The target is proteasome assembly chaperone 4 from Anoplura.

Target sequence: MDFNKEEIKINPSTIGVYTFTTNVAERQIKFEVLKFKDSIFVWIGEKHMRVFNDLSLSTLFPKTMEPIGTKIMGDQTNLTSSNIANKLSKKLSKPVYVSFNLVDDRLTVAVVNSKLAEEIKNNPQFF

Starting nanobody, numbered sequentially like the target: QVQLVESGGGLVQAGGSLRLSCAASGFTLDDSIVWWYRQAPGKEREWVAAIITIGGITWYADSVKGRFTISRDNAKNTVYLQMNSLKPEDTAVYYCNVGLFRGSSRPKQYWGQGTQVTVSA

This is the structural model for those sequences.
């Protein structure tokens, strides 16, 4: 039996919730994706520590389609969630909210970005 | 007028319970994220709990996990914080903050004025 198999919860009433994980060294990283009518919300954190200390929004300028990130909550000097949100917003051509609740370092952020790109490619219906 | 009002605070003995309310008027809490924060005298503001209203997905700070429950009443445009097994260290002013998921619109955040919770030994 795959002990790490996660239940994917789809709320049939209004919102599909998509959950997946990846690892960075010994830490298990969890992603929760909520697809709203016109936007995407992504929560990123350690699987067993459900904290919510950070939120950024990225939107696209209508004429140029260039992303602009805005910190909504959390440490204003930490740009990681804004940067992830900008990348996702440009890739998905829609507003993206990102909550990033990890101790960030170059490896962790690289793995997070790589996993998001993989999941968007393989499971686009949830984004 | 757009307004966000916390209520339900008060004085309670340790081990007791209170239910805080965060009621919105002038806008709907559909497609929202709602946070509860608290701030004790001389301390930094501390995040306590969060809910995404339409999906009902919740998060809790470790200090309140298992004791506090955040929930939504769809009919009343209100989010609640049920606080059980209260401890003196839960004494603080509690605030709700609302962020609206408005697609391409710039985010709008609303803060209430806070409600005092005092837990006596």
């Amino acid at each position: 039996m795959d002990f790490n198999k996660e239940e994917i919860k789809i709320n049939p009433s209004t919102i599909g919730v998509y959950t997946f994980t990846t690892n960075v060294a010994e830490r298990q990283i969890k992603f929760e994706v909520l697809k709203f009518k016109d936007s995407i919300f992504v929560w990123i954190g350690e699987k067993h520590m459900r904290v919510f200390n950070d939120l950024s929004l990225s939107t696209l300028f209508p004429k140029t389609m260039e992303p602009i990130g805005t910190k909504i909550m959390g440490d204003q000097t930490n740009l990681t969630s804004s940067n992830i949100a900008n990348k996702l917003s440009k890739k998905l051509s829609k507003p993206v909210y990102v909550s990033f609740n990890l101790v960030d370092d170059r490896l962790t952020v690289a793995v997070v970005n790589s996993k998001l790109a993989e999941e968007i490619k393989n499971n686009p219906q949830f984004f | 007028q757009v307004q966000l009002v916390e209520s339900g605070g008060g004085l309670v003995q340790a081990g007791g319970s209170l239910r805080l309310s965060c009621a919105a008027s002038g806008f709907t809490l559909d497609d929202s994220i709602v946070w509860w924060y608290r701030q004790a005298p001389g301390k930094e503001r501390e995040w306590v709990a969060a809910i995404i209203t339409i999906g009902g997905i919740t998060w809790y700070a470790d200090s309140v996990k298992g004791r506090f429950t955040i929930s939504r009443d769809n009919a009343k445009n209100t989010v609640y914080l049920q606080m059980n097994s209260l401890k003196p260290e839960d004494t603080a002013v509690y605030y709700c903050n609302v962020g609206l998921f408005r697609g391409s619109s710039r985010p709008k955040q609303y803060w209430g004025q806070g409600t005092q919770v005092t837990v006596s030994a």

All structures and binding effects here are inferred by computation, not measured.

## Variant 1: F101L

The binder's F101, in CDR3, packs against target F36, F41 and Y97. Is F101L predicted to improve binding, or is it a liability?

Result: Neither; it is about neutral, so the starting design remains the incumbent. Leucine loses target F41 but keeps F36 and Y97, adding a backbone hydrogen bond to the latter. These changes may offset each other.

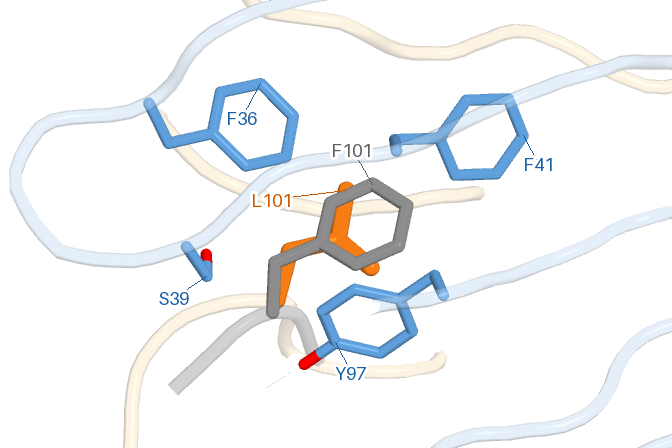
F101L beside target F36, F41 and Y97, with the old side chain gray, the new one orange and target residues blue. In every panel, a dashed line is a polar contact in that particular model; the description keeps to bonds found in a majority of the models.

## Variant 2: G55Y

The binder's G55, in CDR2, only grazes target I15. Say we engineer in G55Y: is the forecast a gain, a loss or no real change in binding?

Result: A gain, and this becomes the incumbent. Tyrosine packs against target G16, V17, L34 and F36 and hydrogen-bonds to the K35 backbone. The pose shifts, and binder I54 leaves target I15. The ring probably covers a nonpolar surface that glycine left bare.

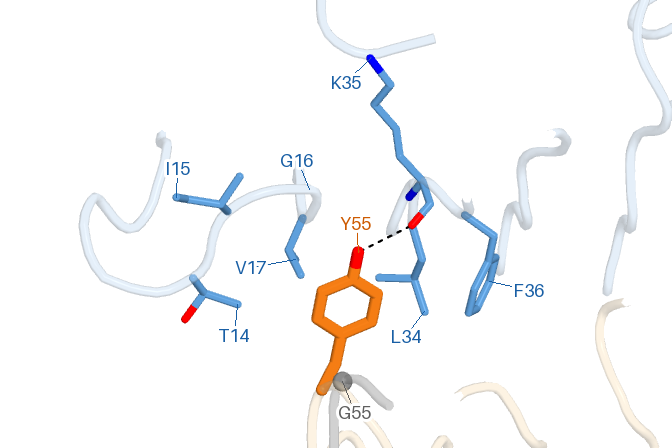
G55Y with target G16, V17, L34, K35 and F36.

## Variant 3: G103F + P107T

In CDR3, G103 brushes target P95, while P107 rests on target L57 and I72. Is the G103F + P107T variant expected to bind worse?

Result: Yes, worse, so it is dropped. Phenylalanine settles against target P95, but threonine retains only I72. Losing proline's packing or glycine's flexibility could be responsible; the pair cannot tell us which.

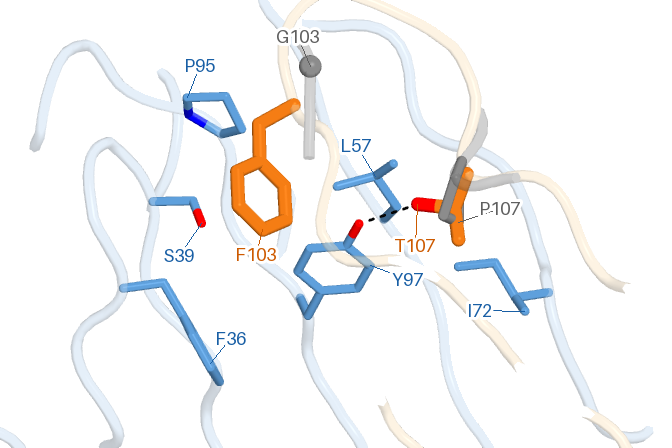
G103F + P107T with target L57, I72, P95 and Y97.

## Variant 4: S104T + R106A

Also in CDR3, S104 lightly touches target T59 and P95, and R106 skims target L57 and T70. What impact does S104T + R106A have on modelled binding strength?

Result: It is essentially unaffected, and the incumbent stays. Threonine keeps serine's faint contacts, alanine grazes only target L57, and binder P107 picks up target Y97. Both replaced side chains seem peripheral.

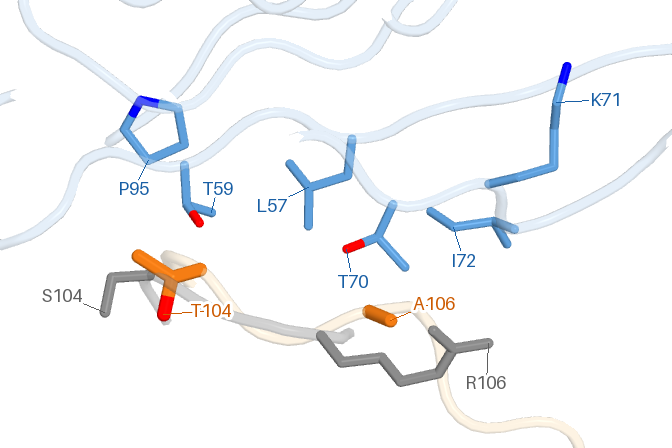
S104T + R106A near target L57, T59, T70 and P95.

## Variant 5: F101V

The incumbent's F101 still lies against target F36, F41 and Y97. After F101V, is the design predicted to be a worse binder than the incumbent?

Result: Yes, far worse, and valine is discarded. It keeps target F36 and Y97 but not F41, which binder I33 contacts in a shifted pose. Leucine also lost F41 without harm, so valine's shorter reach or branching next to the backbone is a likelier cause.

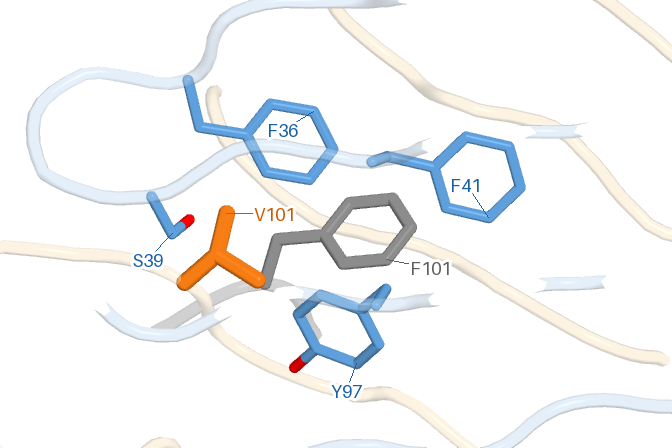
F101V with target F36, F41 and Y97.

## Variant 6: Y55G + S105T

The binder's Y55 covers target G16, V17, L34 and F36 and bonds to the K35 backbone; S105, in CDR3, grazes target L57 and T59. What does Y55G + S105T do to the computed strength of the complex?

Result: It weakens it, so the incumbent stays. Glycine makes no lasting contact, and threonine only brushes target L57. Binder I54 regains target I15, but binder I52 loses target F36. Given variant 2, removing tyrosine is the probable cause, though S105T may contribute.

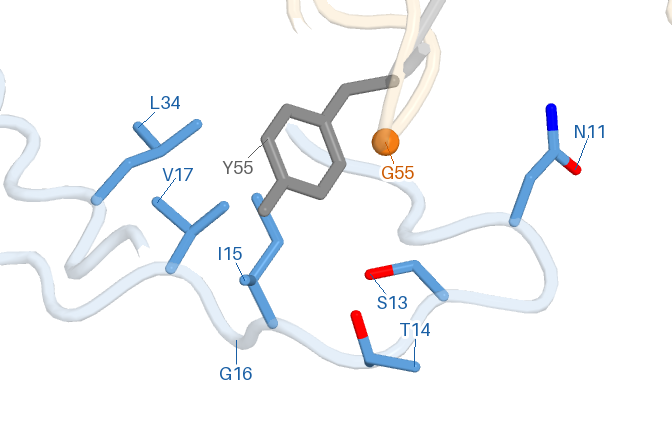
Y55G near target I15, G16, V17 and L34.

## Variant 7: I52W

The binder's I52, in CDR2, sits against the target's strand residues L34, F36 and F41. Does I52W help predicted binding, or is it a liability?

Result: It is a severe liability and is rejected. No reliable pose emerges, so the new contacts are unknown. Tryptophan may be too bulky for the space isoleucine fills.

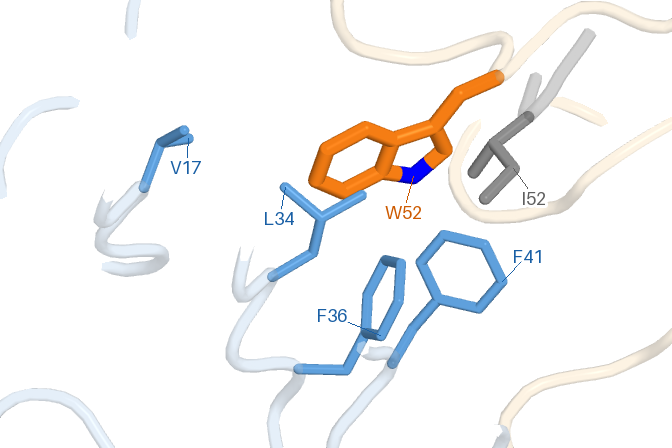
I52W with target V17, L34, F36 and F41.

## Variant 8: T58N

The binder's T58, in CDR2, makes a backbone hydrogen bond to target R50. Suppose we introduce T58N: should we expect gain, loss or no real change?

Result: No real change, and threonine stays. Asparagine preserves the bond, plausibly because it does not depend on the side chain. Binder D31 loses its packing on target F36 at little apparent cost.

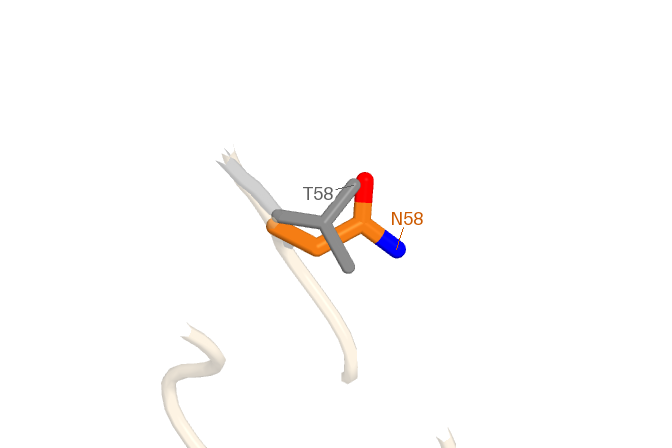
T58N, with no target residue close enough to be drawn.

## Variant 9: I52L + R106G

The binder's I52 packs on target L34, F36 and F41, whereas R106 barely reaches target L57 and T70. Is the I52L + R106G variant predicted to bind worse?

Result: Yes, far worse, and neither replacement is kept. The binder cannot be placed with confidence. Leucine might fit poorly, glycine might loosen CDR3, or both.

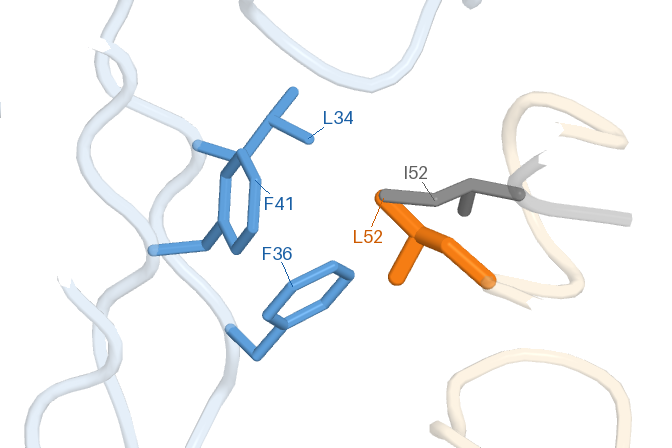
I52L with target L34, F36 and F41.

## Variant 10: F101L

The binder's F101 contacts target F36, F41 and Y97, and the incumbent carries Y55, unlike in variant 1. How does F101L affect modelled binding strength here?

Result: It increases greatly, giving a new incumbent. Leucine keeps all of those aromatic partners as the pose shifts. Binder R102 and G103 gain backbone hydrogen bonds to target Y97, and binder Q109 bonds to the target's I72 backbone, while binder W59 loses target F41.

Leucine may let CDR3 settle closer to the target. Since it was neutral before, its benefit appears to depend on Y55.

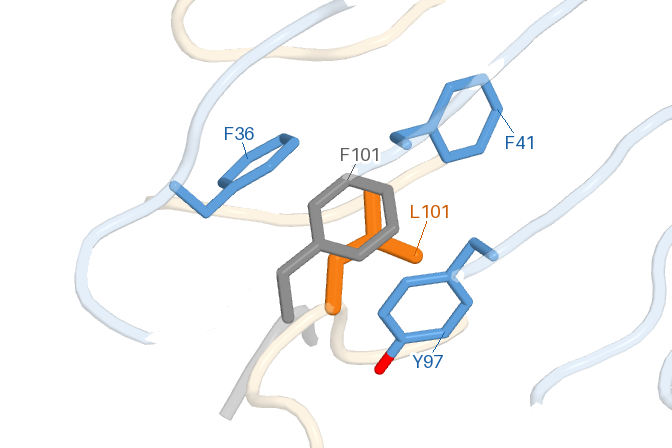
F101L with target F36, F41 and Y97.

## Variant 11: G99L + S105P

In CDR3, G99 has no stable target contact, and S105 now packs on target T59. With G99L + S105P, is the design expected to bind worse than the incumbent?

Result: No, it binds better in the prediction, and both replacements are carried forward. Leucine packs against target I72 and Y97; proline only grazes target T59 and T70. Binder I33 gains target F41, and framework W47 hydrogen-bonds to target N53 and the F52 backbone. Meanwhile, binder L101 loses target F41, and binder Q109 releases target I72.

New hydrophobic packing, a stiffer loop or both could explain the gain.

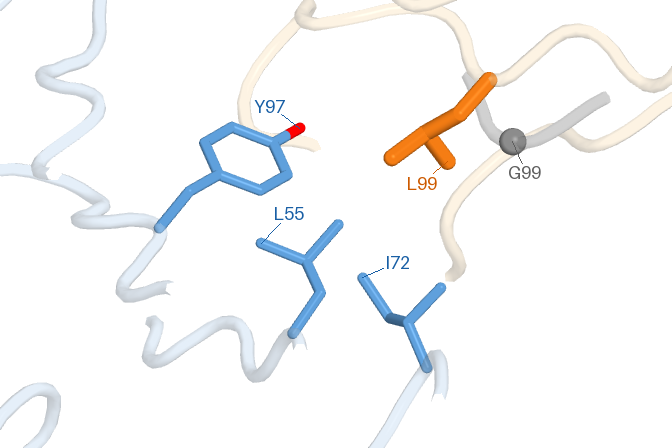
G99L with target L55, I72 and Y97.

## Variant 12: L101K + P105I

The binder's L101 lies against target F36 and Y97, and P105 skims target T59 and T70. What does L101K + P105I do to the predicted strength of the complex?

Result: It weakens it, so the pair is dropped. Lysine keeps leucine's partners, and isoleucine brushes target T59, L60 and P62. Binder L100 and G103 lose their backbone bonds to target Y97, and binder D31 leaves target F36. A charge beside aromatic rings, or the loss of proline's rigidity, may unsettle CDR3.

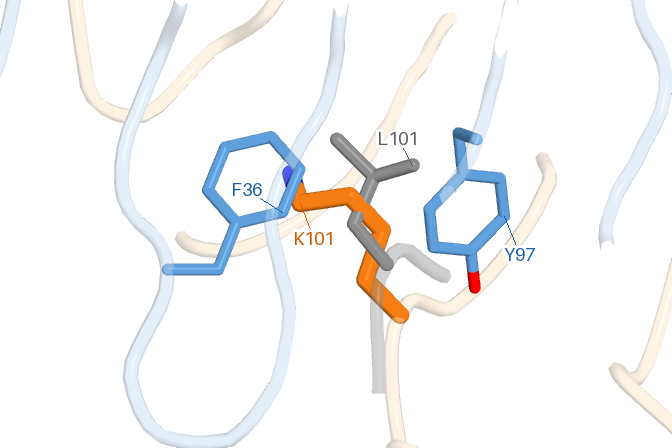
L101K with target F36 and Y97.

## Variant 13: I33L

The binder's I33, in CDR1, packs against target F41 and F52. Is I33L computed to improve binding or to hinder it?

Result: Neither, and isoleucine stays. Leucine reaches the same rings, although binder L99 loses target Y97. Either hydrophobic shape seems adequate here.

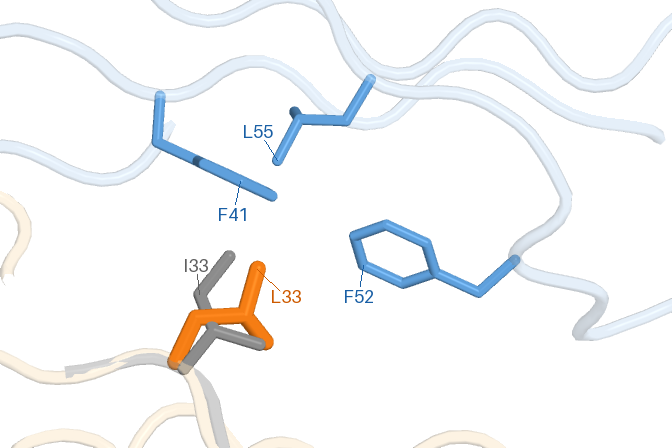
I33L with target F41, F52 and L55.

## Variant 14: I54D

The binder's I54, in CDR2, touches target F36. Say we make I54D: is the prediction gain, loss or no real change?

Result: No real change, and the incumbent stands. Aspartate makes no persistent contact. The position probably lies at the rim, where a charge can face water and binder I52, Y55 and L101 already cover target F36.

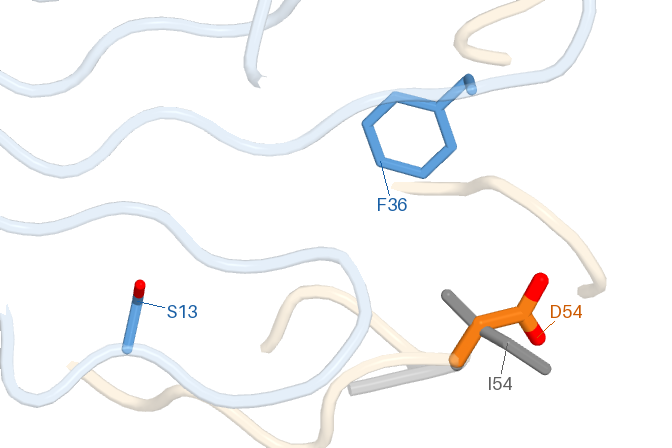
I54D near target S13 and F36.

## Variant 15: I52L

The binder's I52 still packs against target L34, F36 and F41. Is the I52L variant, with no accompanying replacement, expected to bind worse?

Result: Yes, worse, so isoleucine is retained. Leucine keeps target L34 and F36 but misses F41. Binder Y60 gains a backbone bond with target R50, but binder L99 and L100 lose their respective packing and backbone bond with target Y97. Leucine matches isoleucine in size, so shape probably matters here.

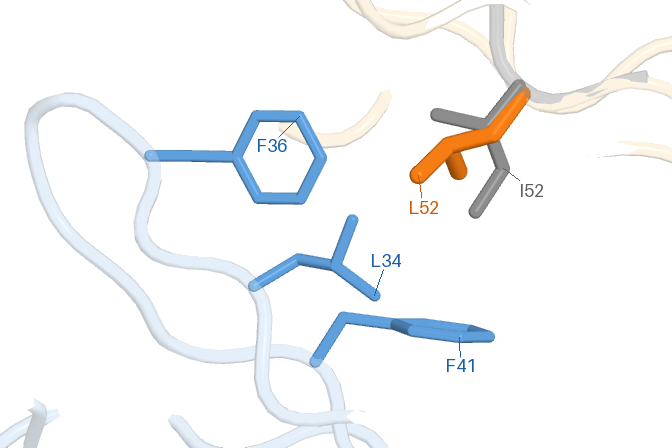
I52L with target L34, F36 and F41.

## What this target wants

The best design carries G55Y + G99L + F101L + S105P and is predicted to bind far better than the start, with a confidently modelled interface.

Final sequence: QVQLVESGGGLVQAGGSLRLSCAASGFTLDDSIVWWYRQAPGKEREWVAAIITIYGITWYADSVKGRFTISRDNAKNTVYLQMNSLKPEDTAVYYCNVLLLRGSPRPKQYWGQGTQVTVSA

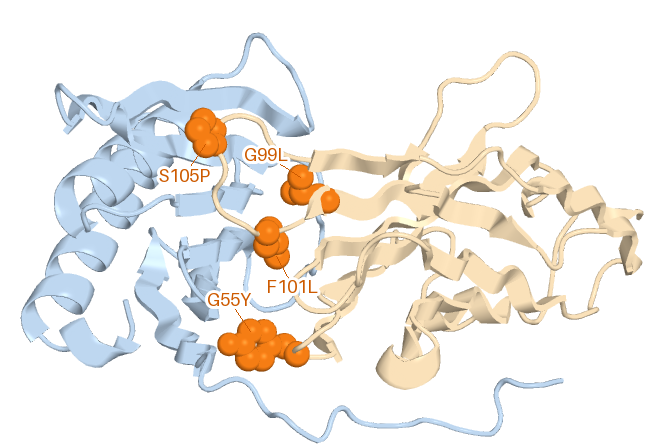
The final complex, with the target pale blue, the binder pale orange and side chains that differ from the start as orange spheres.

The predictions favor well-fitted hydrophobic side chains on the target's strands, supported by backbone hydrogen bonds. In CDR2, they favor isoleucine at 52 against target L34, F36 and F41, and tyrosine at 55, whose ring covers target I15 to V17 and which bonds to the I15 and K35 backbone.

In CDR3, they favor leucine at 101 when Y55 is present, with the backbone of binder L100, R102 and G103 bonded to target Y97. Leucine at 99, against target I72 and Y97, and proline at 105 are supported only as a pair.

Binder W35, W47 and W59 pack around target F52, and binder I57 covers target V17 and L34, but none was varied. Binder position 33 accepts isoleucine or leucine, while I54D, T58N and S104T + R106A make little predicted difference.

The predictions argue against tryptophan or leucine at binder position 52, glycine at 55 and valine at 101. They also disfavor G103F + P107T and L101K + P105I, without singling out either member of each pair.